The target is a GNAT family acetyltransferase from Bacillota: MEDNMESIHESKNKFYIGVNEDEPIGLLNYHIEKDNLVIEHVYVTKALRGQELGVKLVERAVTYARENKLKIISNCSYADKVLTENNVYQDVL

The starting design is a 66-residue minibinder: SPPPAEPSDDDVAEFERIARSIARELSPREAMREFRALGFDEIVKRQPRYRPVFERVERDLRARLN

The predicted pose of the binder on its target:
């Protein structure tokens, strides 16, 4: 079974959770700078915070970075905390 | 530290908009699956103000299965 709503969707320079790109309930914005995926912002709608959606968005960015041989730089304190609290992400830092 | 703030009327309205959007954009079975995957049961337990809204959305959704 696929995760339809929990599925992280990819659009230009972002990953999002939501039924469509225009009304995301969760969003990670990024850009590519040389060999770096630069995370700019992570947003989760207030009602759904505490459901690990922000972590899922960061993990999606990690998957993307691994697939494209990128390192991650975070300009977002939330994403930085997620990435540094767990050793499993060291390969992209 | 202070206790977590109770959802405002605006928070409840936004929660309903999100729930209604899911119910509108997906089939009833898919929408019910997504509510579970997004943890709506946990959300309404943690913030009881959301429960009446979620129950109405679910009731309306189940009525469409007929």

The site combines nonpolar side chains with polar loop residues. The binder's first helix lies across target V19, I25 and T45 to A47, its second reaches target E6, I25 and L53, and its third and fourth meet the target loop from A47 to Q51. Every structure and verdict here comes from computation, with no affinity measured. Each step modifies the running best, initially the starting design, and replacement positions always belong to the binder.

What happens with I to V at position 18, E to D at position 34 and I to K at position 43? I18 rests on target I25 and T45, E34 grazes target E6, and I43 meets target L48 and Q51.

Prediction: The variant falls far behind, with no reliable pose. Shrinking one nonpolar contact and charging another could both hurt, but their effects are not separated.

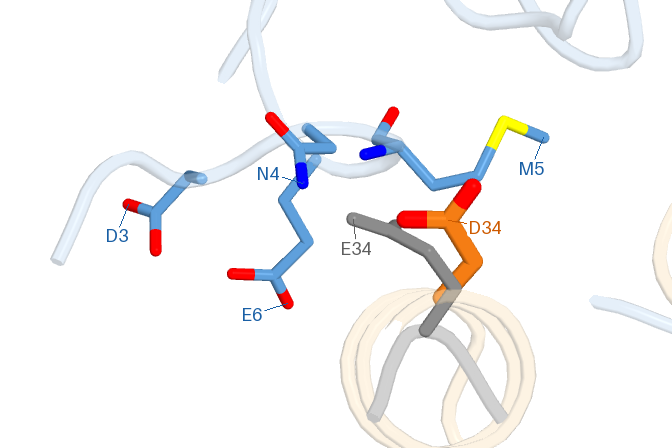
E to D at position 34, overlaid on the earlier pose, with the old side chain gray, the new one orange and target D3 to E6 blue. Throughout, dashed lines are the polar contacts of just the one model drawn; only those that persist from model to model count as bonds in the text.

How about R to M at position 24 and G to S at position 39? R24 has no stable partner, while G39, in a loop, brushes target Q51.

Prediction: A weaker binder is expected. The pose shifts, S39 grazes target N4, and binder L38 leaves target I25. The loop may depend on glycine's flexibility.

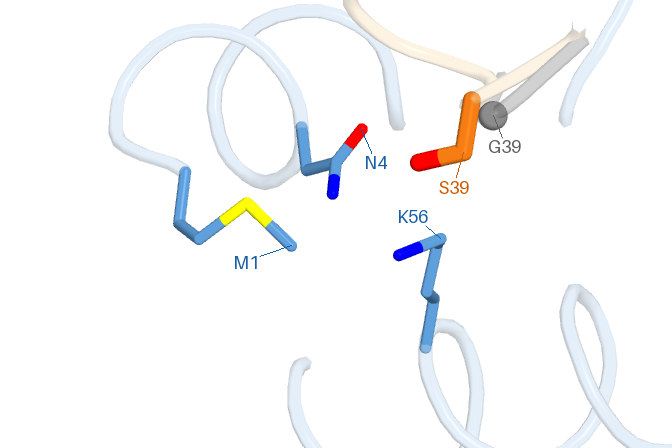
G to S at position 39 near target M1, N4 and K56, with the old binder overlaid on the new pose.

What follows from E to W at position 34, L to N at position 38 and G to Y at position 39? L38 sits against target I25 and L53; E34 and G39 only skim target E6 and Q51.

Prediction: Computed affinity decreases sharply, and no dependable pose emerges. Polar asparagine plausibly suits the nonpolar patch poorly, though the two bulky rings may contribute.

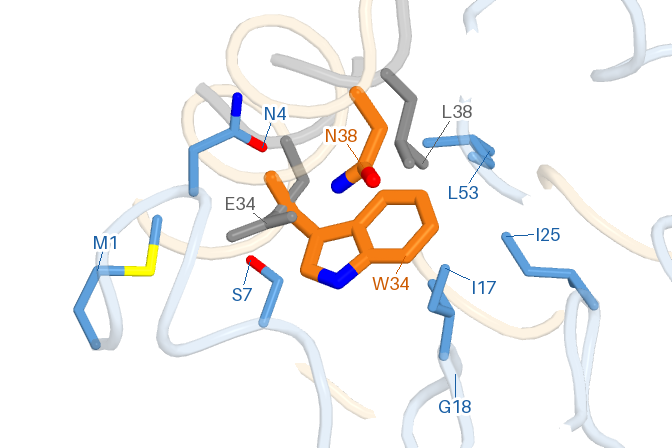
L to N at position 38 and E to W at position 34, near target I17, I25 and L53.

Along the first helix, what do D to P at position 11 and E to Q at position 14 do? D11 forms a salt bridge with target K46, and E14 hydrogen-bonds to target T45.

Prediction: This pair comes out behind, its placement uncertain. Losing negative charge near the lysine is a likely cost, and proline may also disturb the helix.

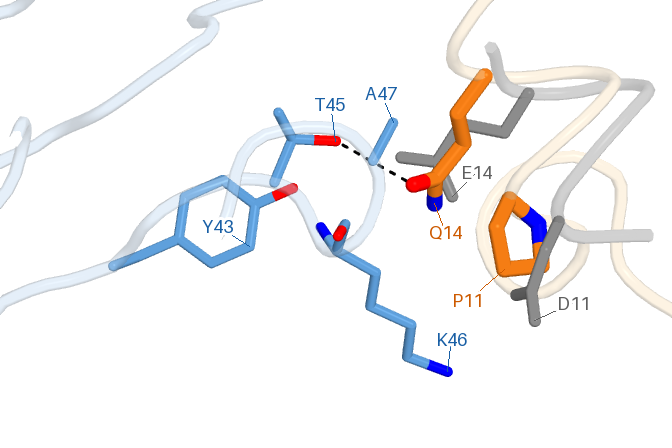
D to P at position 11 and E to Q at position 14, beside target Y43 and T45 to A47.

What about E to K at position 42 with Y to G at position 50? E42 lightly touches target Q51, and Y50 leans on target A47.

Prediction: Much weaker binding is expected, without a trustworthy pose. Glycine removes the ring and tends to loosen helices, which may matter more than the charge reversal.

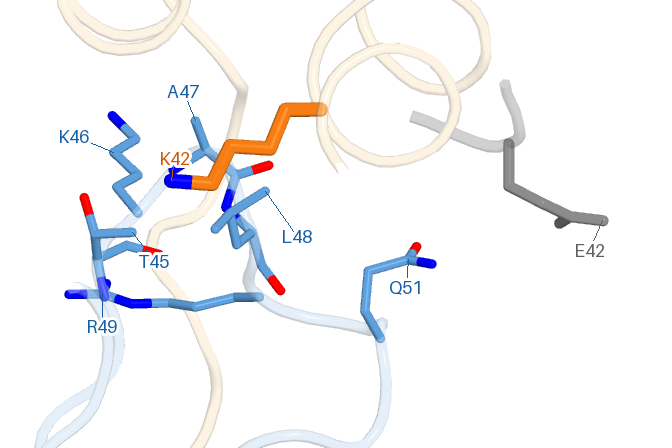
E to K at position 42, overlaid on the earlier pose near target R49 and Q51.

How does the second helix take R to V at position 33 and E to V at position 34? R33 has no lasting contact, and E34 just reaches target E6.

Prediction: Modelled affinity decreases. The binder sits differently, with V33 on target G18 and V34 on target I25 and L53. These nonpolar contacts apparently do not make up for the original arrangement.

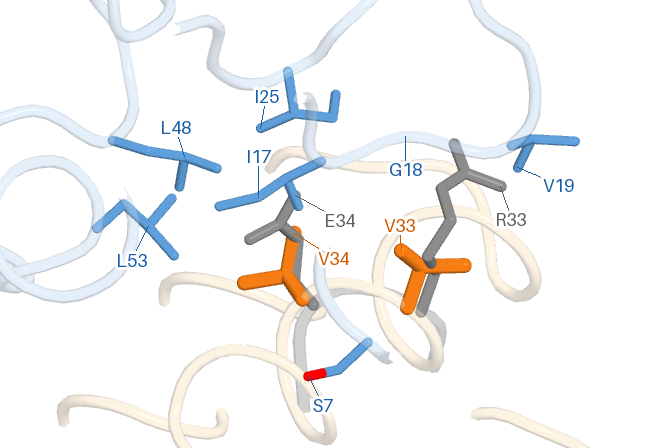
R to V at position 33 and E to V at position 34 near target G18, I25 and L53, with the old binder overlaid on the new pose.

Does E to N at position 42 matter on its own? The glutamate makes only glancing contact with target Q51.

Prediction: Expected affinity is about the same, and the running best stays. N42 brushes the same glutamine, suggesting that negative charge here is dispensable.

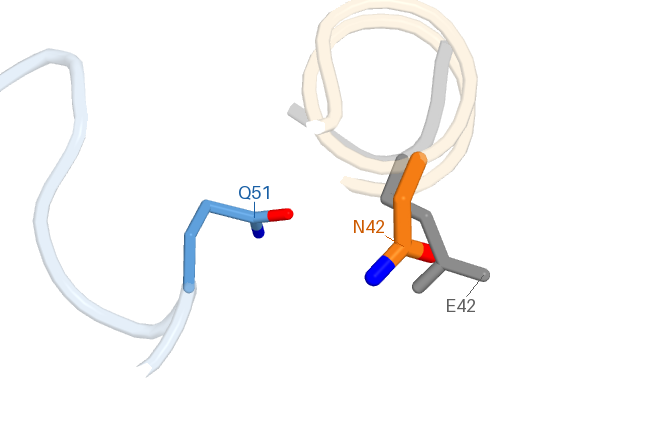
E to N at position 42 beside target Q51.

What comes of E to Y at position 25, E to K at position 34 and R to K at position 46? E25 lies against target V19, E34 grazes target E6, and R46 hydrogen-bonds to the backbone of target R49.

Prediction: The result is roughly a tie, and nothing is kept. Y25 still meets target V19, while neither lysine finds a steady partner. Gains elsewhere, including a hydrogen bond from binder E14 to target Y43, may offset the losses.

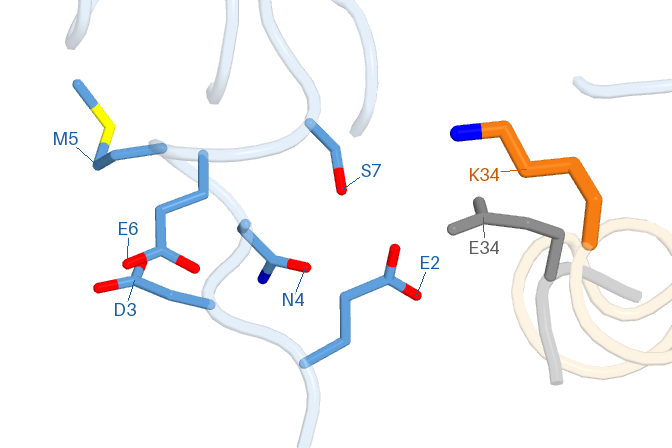
E to K at position 34 near target E2 to S7.

And E to Q at position 14, E to K at position 25 and L to P at position 38? E14 bonds to target T45, E25 touches target V19, and L38 covers target I25 and L53.

Prediction: The design lands far behind and cannot be placed with confidence. Proline is a natural suspect, since it removes leucine's bulk and can distort the second helix.

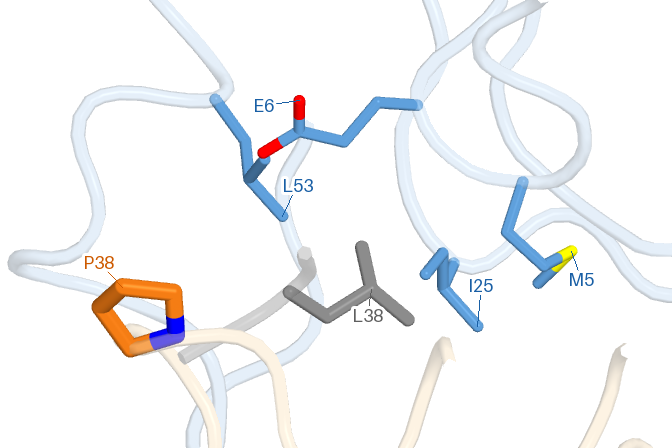
L to P at position 38, overlaid on the earlier pose near target I25 and L53.

What does E to M at position 34 do alone? The glutamate sits at the fringe of target E6, another acid.

Prediction: Computed affinity increases, and this becomes the running best. M34 settles onto target G18 and V19, although binder L38 loses target I25. A flexible, uncharged chain probably fits the exposed surface beside the glycine.

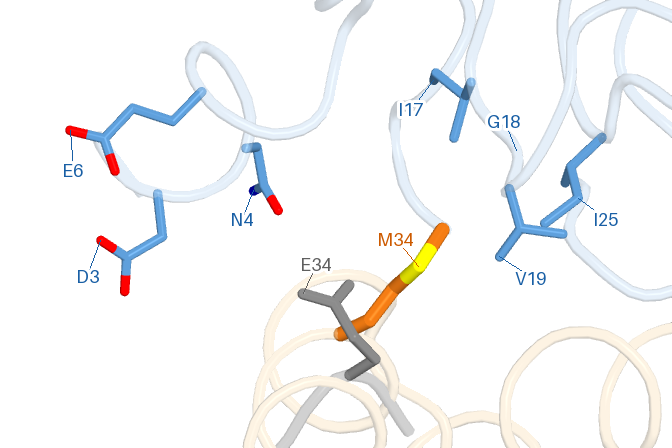
E to M at position 34 among target E6, G18 and V19.

With M34 in place, what of S to F at position 21, L to I at position 38 and E to R at position 42? S21 skims target V19, L38 now meets target L48 and L53, and E42 hydrogen-bonds to target Q51.

Prediction: The trio comes out ahead and is carried forward. In a shifted pose, F21 covers target V19 and E23, and I38 rests on target I17 and I25. Better nonpolar packing may outweigh the unfavorable approach of R42 to target K56, but no single replacement can be credited.

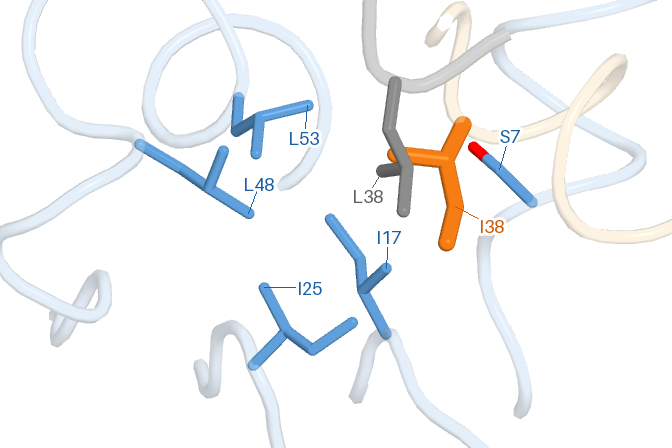
L to I at position 38 among target I17, I25, L48 and L53.

How do P to L at position 4 and Y to F at position 50 fare? P4 touches target G50, while Y50 presses on target A47 and hydrogen-bonds to its backbone.

Prediction: A stronger binder is expected, and both join the running best. L4 stays on target G50, F50 only brushes target A47 and L48, and the backbone of binder I38 gains a hydrogen bond to target K56. With one bond traded for another, the contacts give no clear explanation.

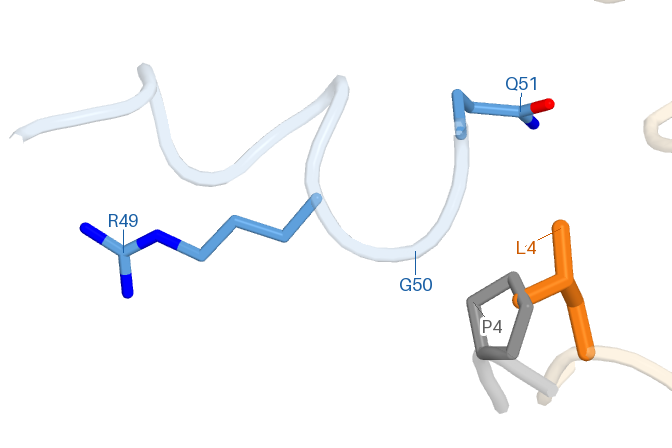
P to L at position 4 beside target R49, G50 and Q51.

What results from L to I at position 26, A to N at position 37 and I to H at position 43? L26 contacts target V19, A37 nestles against target E6 and S7, and I43 lies on target L48 and Q51.

Prediction: Modelled affinity decreases steeply, leaving no convincing pose. Asparagine may crowd alanine's space, and histidine may be too polar to stand in for isoleucine.

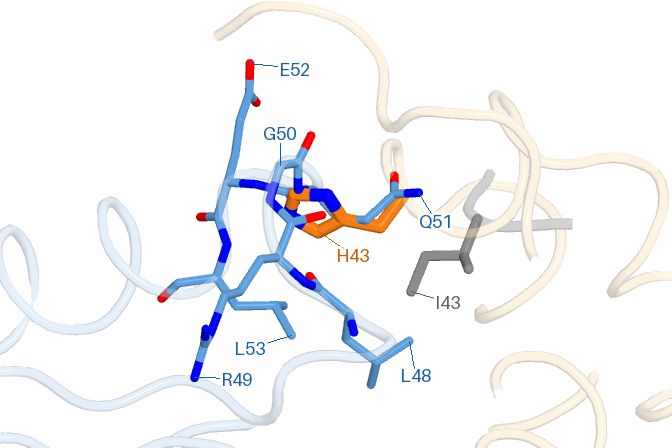
I to H at position 43, overlaid on the earlier pose along target L48 to L53.

Where do E to P at position 6, E to A at position 30 and M to E at position 34 lead? Neither old glutamate has a regular partner, while M34 covers target G18 and V19.

Prediction: The variant is about level, so the running best keeps M34. E34 hydrogen-bonds to target H9, which may compensate for the lost packing. Methionine's advantage seems to depend on its surroundings.

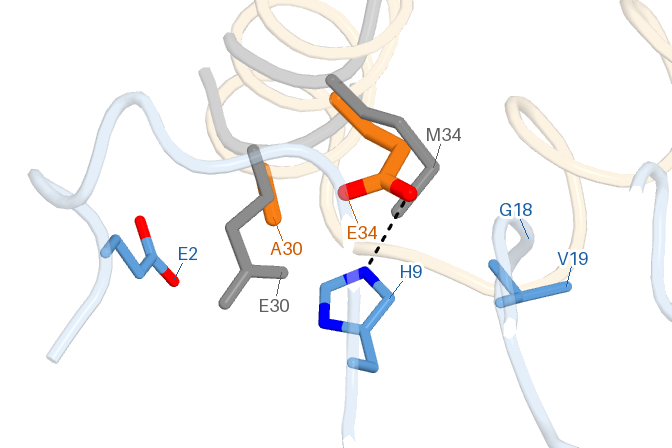
M to E at position 34 and E to A at position 30, near target H9, G18 and V19.

What is the effect of I to T at position 43 alone? This third-helix isoleucine sits against target L48 and Q51.

Prediction: A far weaker binder is expected. T43 still touches target L48 and adds a hydrogen bond to target Q51, but binder L4 leaves target G50, and binder D11 and E14 lose their packing against target A47. Isoleucine's nonpolar bulk probably helps seat the binder along the whole loop.

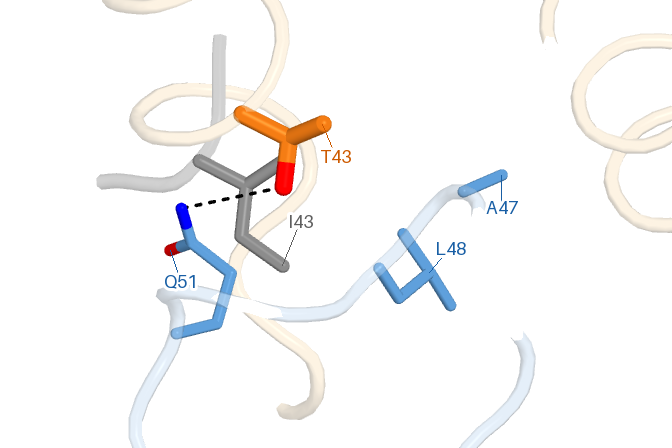
I to T at position 43 beside target A47, L48 and Q51.

And I to T at position 18, where the isoleucine reaches from the first helix to target I25 and T45?

Prediction: Computed affinity decreases greatly. T18 makes only faint contact with target I25, T45 and L48, and binder E14 loses its hydrogen bond to target T45. Threonine appears too small and polar to fill this spot.

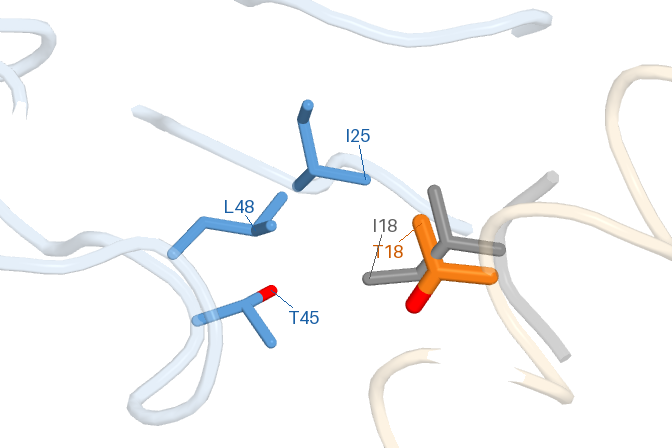
I to T at position 18 facing target I25, T45 and L48.

What happens with I to Q at position 38, R to L at position 46 and F to I at position 50? I38 touches target I17 and bonds through its backbone to target K56, R46 bonds to the backbone of target G50, and F50 grazes target A47 and L48.

Prediction: This combination finishes far behind, with its pose unresolved. Glutamine brings polarity to a nonpolar patch and leucine cannot make arginine's hydrogen bond; either could be costly.

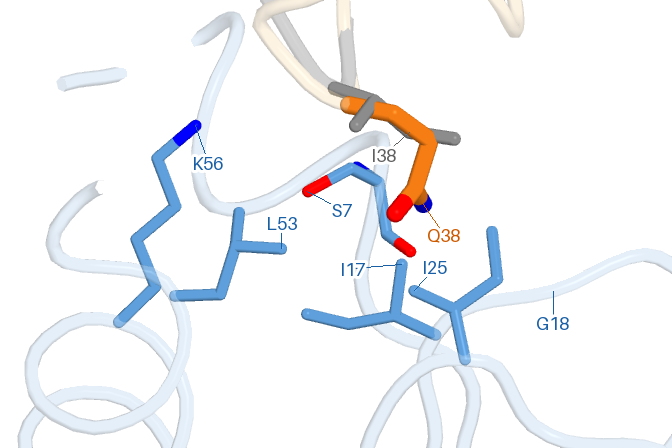
I to Q at position 38, overlaid on the earlier pose near target I17, I25 and K56.

What about E to P at position 6, A to V at position 19 and R to G at position 49? None of these binder residues consistently touches the target.

Prediction: Expected affinity increases, and all three are kept. The new residues also lack steady contacts, but binder E14 gains a hydrogen bond to the backbone of target K46, and the backbone of binder I43 gains one to target Q51. Packing of binder L4 on target G50 and binder I43 on target L48 is lost. The benefit is presumably indirect, perhaps through the binder's shape.

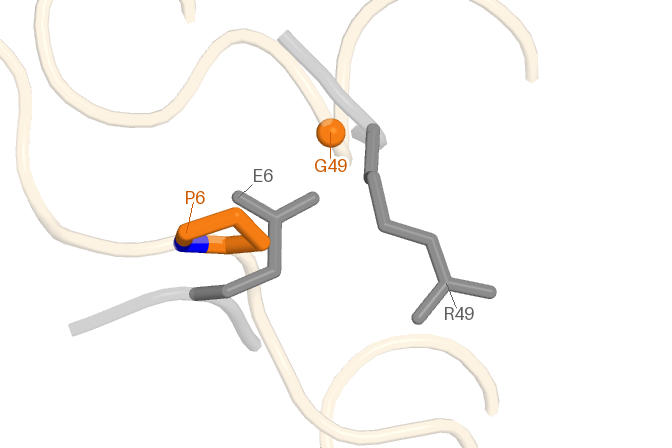
E to P at position 6 and R to G at position 49, with no target residue near enough to draw.

How do R to H at position 17 and R to Y at position 42 compare with the running best? Neither arginine holds a stable target contact.

Prediction: The pair comes out far behind. Neither new side chain engages the target, the two hydrogen bonds just gained disappear, and binder I18 leaves target T45. The contacts do not show why these replacements have such reach.

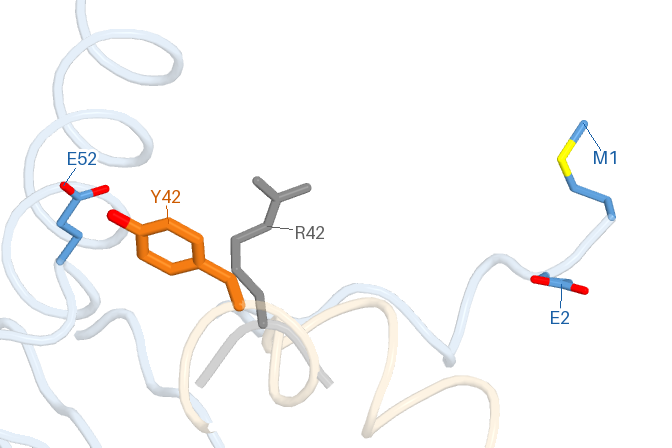
R to Y at position 42 near target M1, E2 and E52.

The best design overall, far ahead of the start in the prediction and with a confidently modelled interface, carries L4, P6, V19, F21, M34, I38, R42, G49 and F50: SPPLAPPSDDDVAEFERIVRFIARELSPREAMRMFRAIGFDRIVKRQPGFRPVFERVERDLRARLN

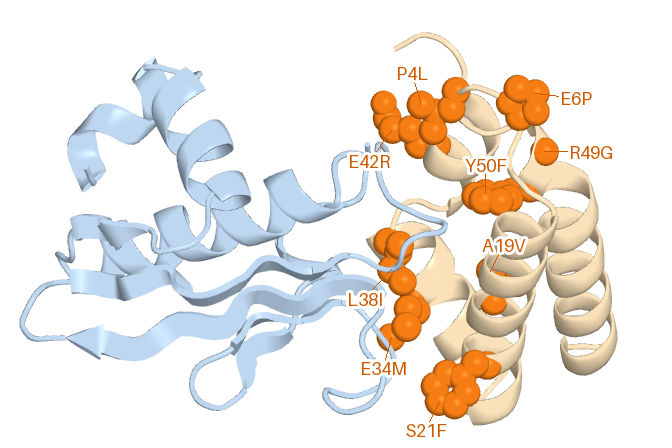
The final complex, with the target pale blue, the binder pale orange and side chains that differ from the start as orange spheres.

What, then, does this target want? The predictions most clearly favor nonpolar bulk at binder position 18, against target I25 and T45, and at position 43, beside target Q51. Threonine alone at either is very costly. They also favor leucine or isoleucine at position 38, near target I17 and I25, and a cluster of binder F21, I22, L26 and M34 around target V19, although position 34 can tolerate glutamate. Small A37 fits against target E6 and S7, while binder F15 and F50 lay rings on target L48 and A47.

For polar contacts, the predictions favor acids at binder positions 11 and 14, facing target T45 to A47, while the bond from binder R46 seems more negotiable. They argue against polar residues at positions 18 and 43 and, less certainly because other replacements come along, against polar residues at 38, proline at 11 or 38, and glycine at 50. Even positions that never touch the target deserve care, since they can move predicted affinity either way.